# Mutating a nanobody against a tetratricopeptide repeat protein

The starting design was a 126-residue nanobody, modelled against a largely helical surface of its target, a tetratricopeptide repeat protein.

Target sequence: MTTTTDPKFPDVEVQLTGEDGNAFFIVARVRKALERAGHREEAKQFFDQALKGTYDELIQTCMEWVTVH

Starting nanobody: QVQLVESGGGLVQAGDSLRLSCAASGRTSENYLDGWFRQALGKEREFVAVIVWSGILIYYTDSVKGRFTISRDNAKNTVYLQMNSLKPEDTAVYYCARGNPYDTDNVYDFLDYDYWGQGTQVTVSS

Structure prediction before any mutation:
């Protein structure tokens, strides 16, 4: 987590559970949440960024973009 | 449009190894999913392995974990499936597939993949 506490789209909420061990499902869920909120270009930017990294970097990217529960 | 061509199938004995190749040609997007599926006689096509375009995220069906390895060679635009410790239960036609990650909801679902090869037969005896 960076020193910034607020995600880019704090009103977009995504639930991450221990049942979702597949990182692709996690980022696909965030991408769809951003798309449903009307952030289609940003959803693509998020998806490309999240899939470039390791699992831990992917989770950090999710937290930087949306509210994660 | 992408064309996928599998090769490397054959008849082998249980315990043997075999390496499948999937050569891709044609225009391809920068970001894609490459997967292997298989279809045994009388069964539905089932997921075997997938590799995300970055090469970092890789997933296998439980029955092949520790025995099969998916990899890719970006210079050759080719995806490989190294199959070790083969069992008669691995007998199937093996298909490579390429999907659009922006439209894919379930990487395990063959319905989410857009491009398919014609398949290569792998037969594992006794």
């Amino acid at each position: 987590m960076t020193t910034t506490t607020d995600p880019k789209f704090p009103d977009v909420e995504v639930q991450l559970t221990g049942e979702d061990g597949n990182a692709f499902f996690i980022v696909a869920r965030v991408r769809k949440a951003l798309e449903r909120a009307g952030h289609r270009e940003e959803a693509k930017q998020f998806f490309d960024q999240a899939l470039k990294g390791t699992y831990d970097e992917l989770i950090q990217t999710c937290m930087e973009w949306v509210t994660v529960h | 449009q992408v064309q996928l061509v599998e090769s490397g199938g054959g008849l082998v004995q249980a315990g043997d190894s075999l390496r499948l190749s999937c050569a891709a040609s044609g225009r391809t997007s920068e970001n894609y999913l490459d997967g292997w599926f298989r279809q045994a006689l009388g069964k539905e096509r089932e997921f075997v392995a997938v590799i995300v375009w970055s090469g970092i995220l890789i997933y296998y069906t439980d029955s092949v974990k520790g025995r099969f390895t998916i990899s890719r060679d970006n210079a050759k635009n080719t995806v490989y499936l190294q199959m070790n410790s083969l069992k008669p239960e691995d007998t199937a036609v093996y298909y490579c597939a390429r999907g659009n990650p922006y439209d894919t909801d379930n990487v395990y679902d063959f319905l989410d993949y857009d491009y398919w090869g014609q398949g290569t037969q792998v037969t594992v005896s006794s």

All structures and outcomes here were computed, not measured in an assay. Numbering is sequential along each chain rather than by antibody convention, and residues belong to the nanobody unless marked as the target's.

Leu33, Pro101, Thr104 and Val107 gathered around target Phe24, while Asn106 and Tyr108 covered target Phe25. In CDR2, Ile56 lay against target Gly53 and Thr54, Leu57 met target Ala23, and Tyr59 hydrogen-bonded to target Asn22. In CDR3, Tyr102 rested on target Lys44, Phe47 and Asp48, and Asp105 formed salt bridges with target Arg31 and Lys32.

Each trial was compared with the baseline, the best design up to that point.

## Trial 1: Y102L

Y102L gave no appreciable change in predicted affinity and was not kept. Besides packing, Tyr102 had hydrogen-bonded to target Asp48, which a leucine side chain cannot do. The variant could not be placed reliably, so its contacts offered no explanation.

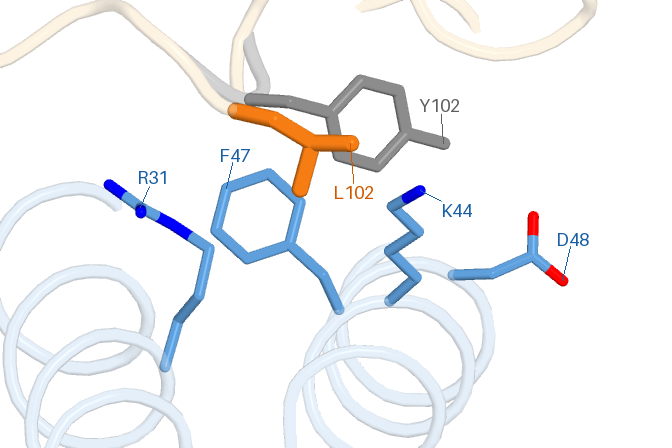
Y102L near target Arg31, Lys44, Phe47 and Asp48, with the old side chain gray, the new one orange and target residues blue. In every panel, a dashed line is a polar contact in that particular model; a bond that most other predictions lack is treated as absent in the text.

## Trial 2: L33Q+V52Y+I56V+Y108T

Predicted binding after L33Q+V52Y+I56V+Y108T was on par with the baseline, which stood. Gln33 lost target Phe24, Val56 lost target Thr54, and Thr108 gave up a hydrogen bond to target Asn22 and most contact with target Phe25. New packing of Tyr52 against target Phe24 and Leu51 may have compensated.

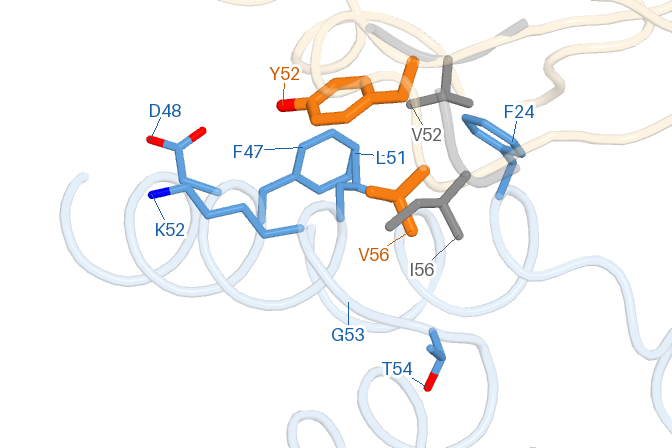
I56V and V52Y with target Phe24, Leu51, Gly53 and Thr54.

## Trial 3: I56K

I56K was predicted to make a better binder and entered the baseline. Lysine lay against target Gly53 and Thr54 as isoleucine had, and Tyr59 gained packing against target Ala23. Lysine may suit this loop by offering a hydrocarbon stem with a water-friendly tip, but no new salt bridge appeared.

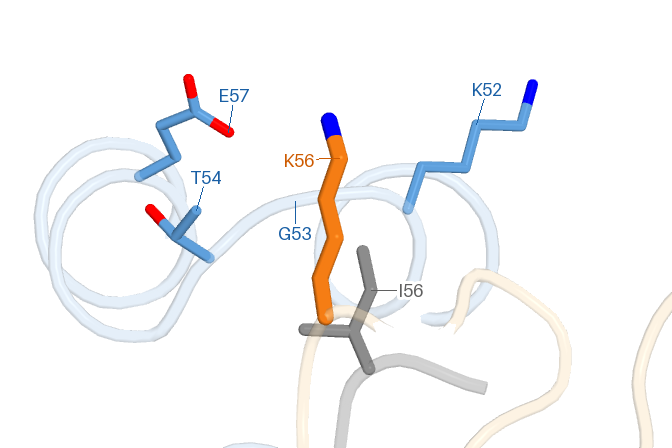
I56K beside target Lys52, Gly53, Thr54 and Glu57.

## Trial 4: L57M+Y59V+Y102I

L57M+Y59V+Y102I impaired modelled binding and was dropped. In the baseline, Leu57 touched target Ala23, Thr54 and Tyr55, Tyr59 spanned target Asn22 to Phe24, and Tyr102 now hydrogen-bonded to target Glu35. The variant had no dependable placement, and no single mutation could be blamed.

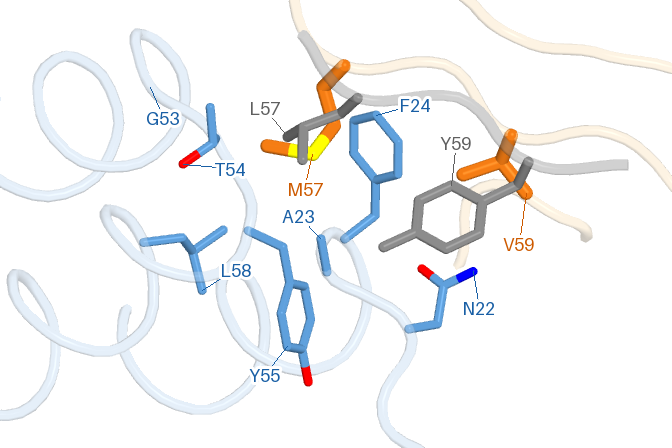
L57M and Y59V with target Asn22, Ala23, Phe24 and Tyr55.

## Trial 5: V52S

With V52S, the nanobody was predicted to hold the target more firmly, and the mutation was kept. Serine preserved the contact with target Phe24. Val50 and Leu57 now reached that ring too, and Leu57 gained target Leu51, although contacts with target Ala23 were lost. The smaller residue may have let its neighbors settle more closely.

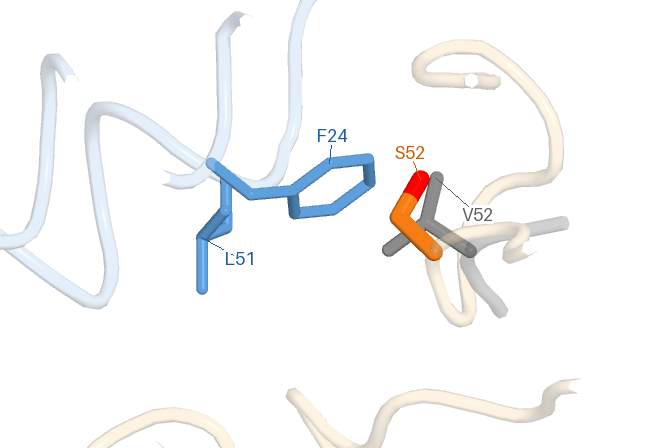
V52S beside target Phe24 and Leu51.

## Trial 6: D105G

D105G brought a loss in computed affinity and was rejected. Aspartate had paired with target Arg31 and Lys32, whereas glycine only grazed target Phe24, Phe25 and Ala28. Removing the negative partner of this basic patch was the likeliest cause, though some packing elsewhere also disappeared.

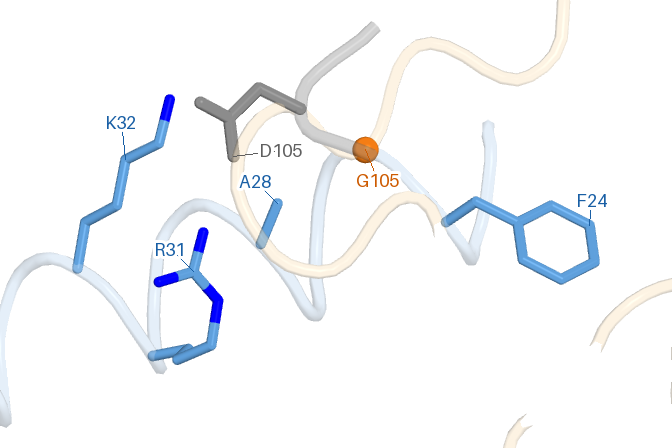
D105G with target Phe24, Ala28, Arg31 and Lys32.

## Trial 7: N31Q+S54R+Y102S+Y108G

Modelled binding after N31Q+S54R+Y102S+Y108G was worse, so the baseline remained. Ser102 kept a backbone hydrogen bond to target Arg31 but lost tyrosine's packing, and Gly108 let go of target Asn22 and Phe25. Gln31 gained packing against target Asp48, and Arg54 against target Lys52. Losing both rings plausibly outweighed those gains, although the effects were not separated.

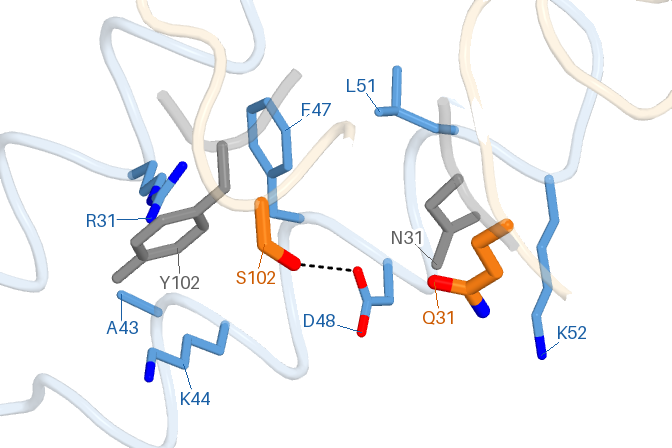
Y102S and N31Q with target Arg31, Lys44, Phe47 and Asp48.

## Trial 8: S52R+I58K+Y59H+Y102L

S52R+I58K+Y59H+Y102L made a far worse binder by prediction and was discarded. No reliable binding geometry emerged. Ser52 and Tyr59 had lain against target Phe24, with Ile58 at its fringe, so new charges may have been unwelcome around that nonpolar ring. Y102L alone had been neutral, though in an earlier design.

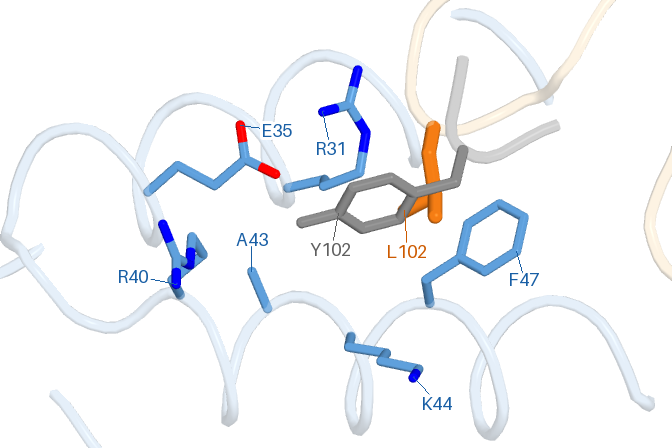
Y102L among target Arg31, Glu35, Lys44 and Phe47.

## Trial 9: L57P

L57P severely impaired predicted binding and was not retained. Leu57 had nestled among target Phe24, Leu51, Thr54, Tyr55 and Leu58, and the variant could not be positioned with confidence. Proline has less reach than leucine and restricts the backbone, so it may have both vacated this largely hydrophobic site and distorted CDR2.

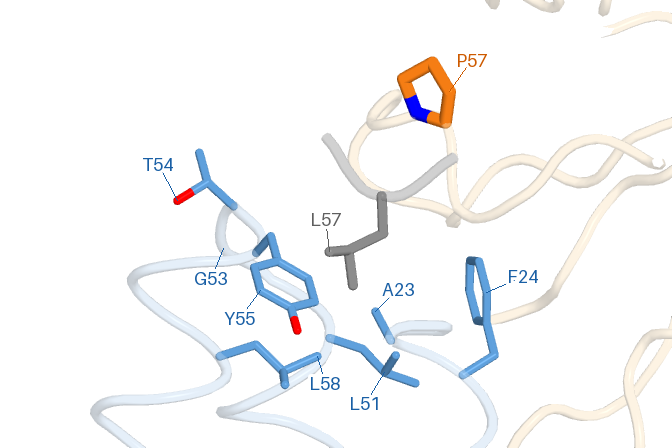
L57P laid onto the earlier design's pose, with target Phe24, Leu51, Tyr55 and Leu58.

## Trial 10: W53K+N100D+P101A

With W53K+N100D+P101A, the modelled grip on the target was firmer, and all three mutations joined the baseline. Positions 53 and 100 had no persistent target contact before or after. Ala101 kept proline's contact with target Phe47 but lost target Leu51. The contacts did not explain the gain.

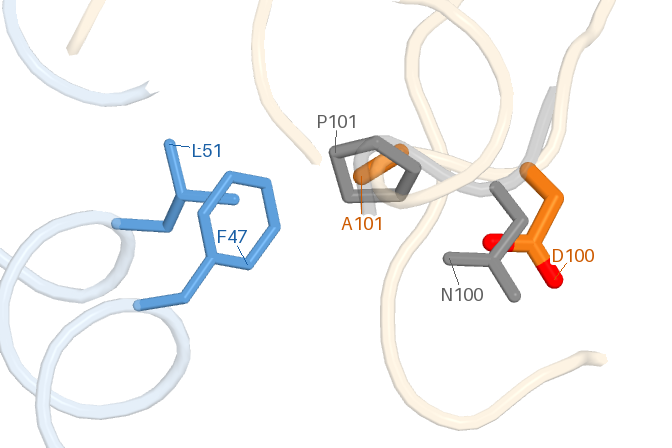
P101A and N100D with target Phe47 and Leu51.

## Trial 11: I58T

I58T left computed affinity about level and was not adopted. Both side chains merely brushed target Phe24, suggesting that this position contributed little directly. Leu57 regained target Ala23 without evident benefit.

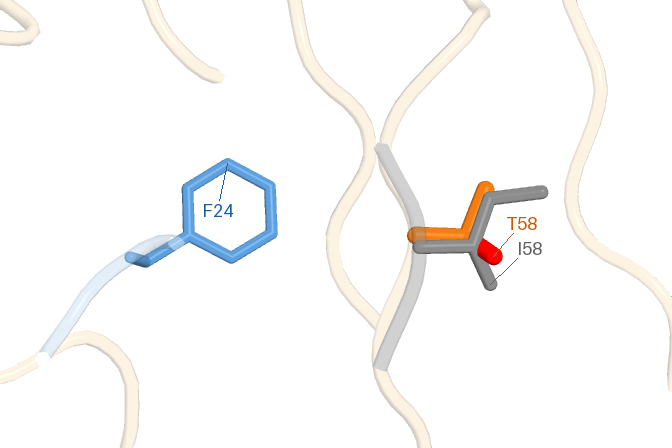
I58T with target Phe24.

## Trial 12: S54F+Y59T+Y102S+N106E

Predicted binding after S54F+Y59T+Y102S+N106E fell far below the baseline, which was retained. Ser54 had been peripheral, but Tyr59 had covered target Gly21, Asn22 and Phe24, Tyr102 target Arg31, Lys44 and Phe47, and Asn106 target Phe25. Disturbing several patches together may explain why no convincing complex emerged.

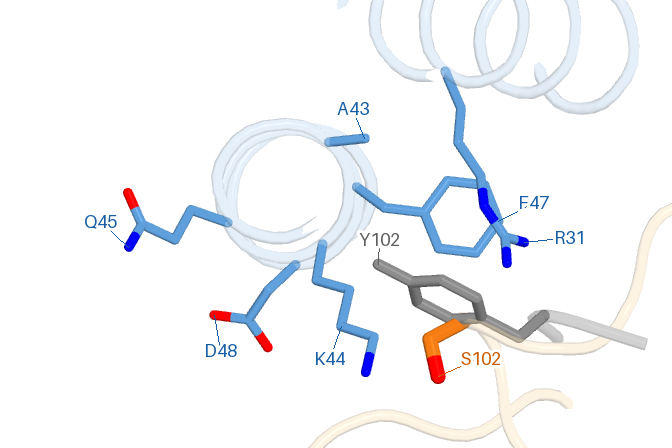
Y102S near target Arg31, Lys44 and Phe47.

## Trial 13: F110P

F110P made essentially no difference to modelled binding and was set aside. Neither residue held a lasting contact with the target, and CDR3 apparently tolerated proline's backbone constraint here.

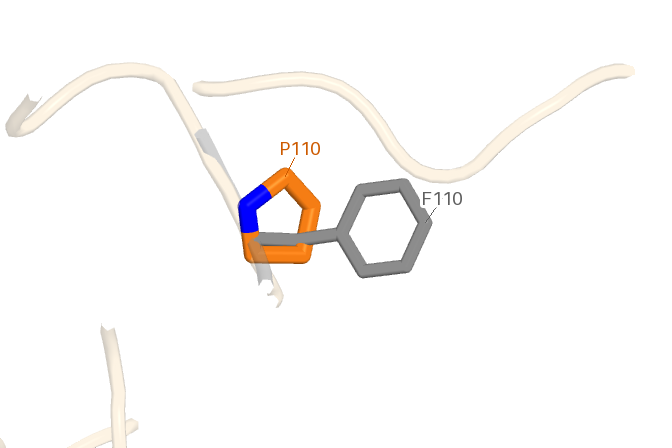
F110P, with no target residue close enough to draw.

## Trial 14: E30R+I51A+S52N+Y102P

With E30R+I51A+S52N+Y102P, the nanobody was expected to hold the target far less firmly, and the baseline stood. Pro102 scarcely reached target Phe47, Ala101 lost that ring, and Asp105 lost its salt bridge to target Arg31. Arg30 and Ala51 were marginal to the interface. New bonds from Asn52 to the backbone of target Leu51 and from Asp103 to target Lys32 did not compensate. Proline may have reshaped CDR3, but its effect was not isolated.

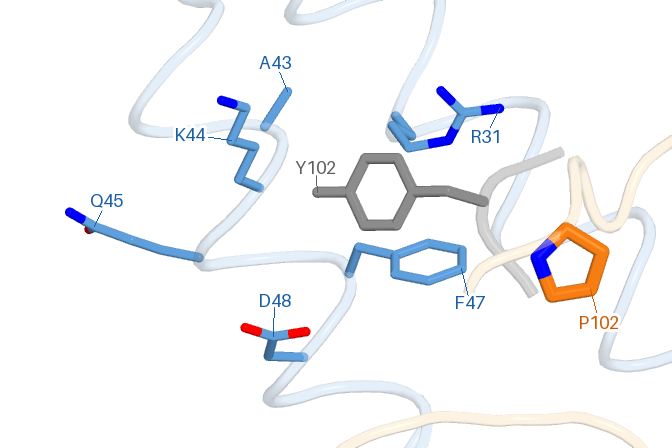
Y102P with target Arg31, Lys44, Phe47 and Asp48.

## Trial 15: T28S+S29P+I58T+F110P

T28S+S29P+I58T+F110P yielded a better predicted binder and became the baseline. Positions 28, 29 and 110 still made no sustained target contact, and position 58 still only skimmed target Phe24. Elsewhere, Ser54 gained a hydrogen bond to the backbone of target Lys52, and Leu57 reached target Ala23. Since I58T and F110P had each been neutral, the CDR1 mutations or the combination presumably helped indirectly, perhaps through loop shape.

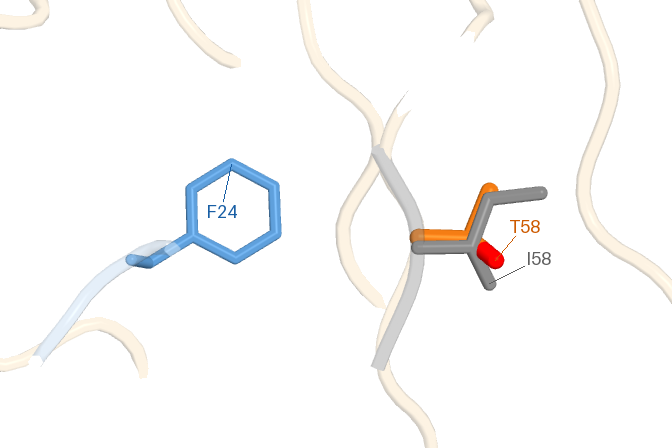
I58T near target Phe24.

## Trial 16: L57S+Y102K+Y108W

L57S+Y102K+Y108W produced a large loss in predicted affinity and was rejected. The variant's placement was uncertain. Serine removed Leu57's hydrophobic bulk, lysine put a positive charge where Tyr102 had met target Arg31 and Lys44, and tryptophan replaced the tyrosine bonded to target Asn22. Any of these could have contributed.

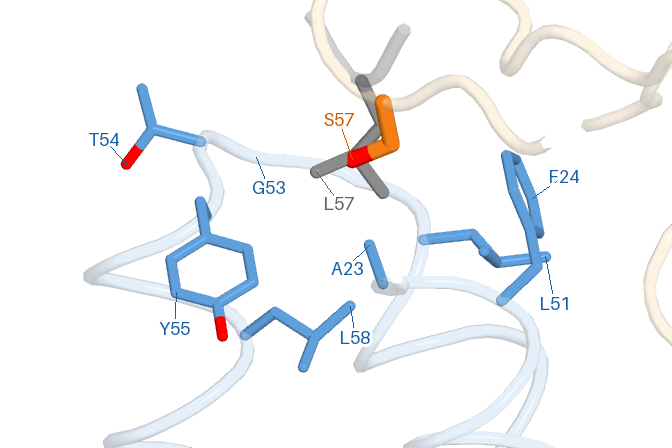
L57S among target Ala23, Phe24, Leu51, Tyr55 and Leu58.

## Trial 17: T58I+A101L+Y102F

Computed binding after T58I+A101L+Y102F was on par with the baseline, so none was kept. Leu101 added target Phe24 and Leu51 to its contacts, while position 58 stayed peripheral. Phe102 preserved the ring's packing but lost the hydrogen bond to target Glu35, and Ser54 and Asp105 lost their bonds to target Lys32. Extra packing may have balanced the polar losses.

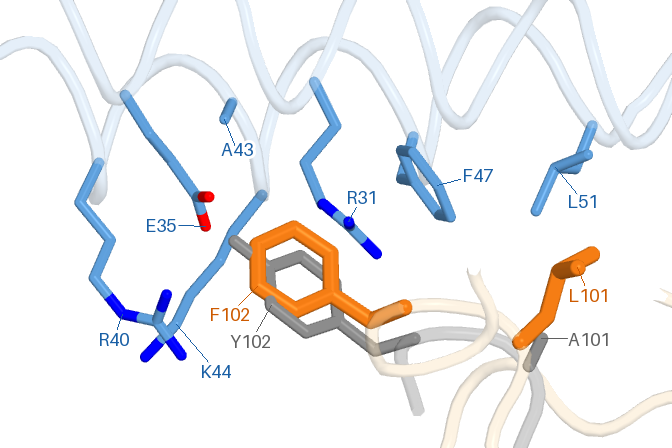
Y102F and A101L with target Arg31, Glu35, Phe47 and Leu51.

## The resulting design

The best design came from trial 15 and carried T28S+S29P+V52S+W53K+I56K+I58T+N100D+P101A+F110P. Its predicted binding was far better than that of the start, and its interface was modelled with moderate confidence.

Final nanobody: QVQLVESGGGLVQAGDSLRLSCAASGRSPENYLDGWFRQALGKEREFVAVISKSGKLTYYTDSVKGRFTISRDNAKNTVYLQMNSLKPEDTAVYYCARGDAYDTDNVYDPLDYDYWGQGTQVTVSS

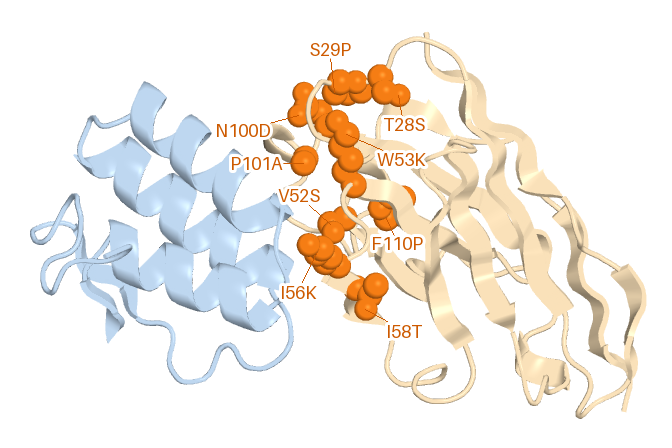
The whole final complex, with the target pale blue, the nanobody pale orange and side chains that differ from the start as orange spheres.

## What this target wants from a binder

The predictions favored enclosing target Phe24 with Leu33, Val50, Ser52, Leu57, Tyr59 and Val107, and covering target Phe25 with Asn106, Val107 and Tyr108. Single mutations gave the clearest preferences: hydrophobic leucine over proline at 57, acidic aspartate over glycine at 105 opposite target Arg31 and Lys32, small serine over valine at 52, and lysine over isoleucine at 56.

Aromatic rings at 59, 102 and 108 supplied much of the remaining packing, though the evidence for needing them came from combined mutations. Every variant that replaced Tyr59 fared worse, whereas leucine or phenylalanine at 102 and threonine at 108 each appeared in a neutral variant.

The predictions argued against proline at 57, removing the charge at 105, and replacing several interface tyrosines together. They left the most room at peripheral positions such as 28, 29, 53, 58, 100 and 110, where mutations accompanied gains without forming new contacts of their own.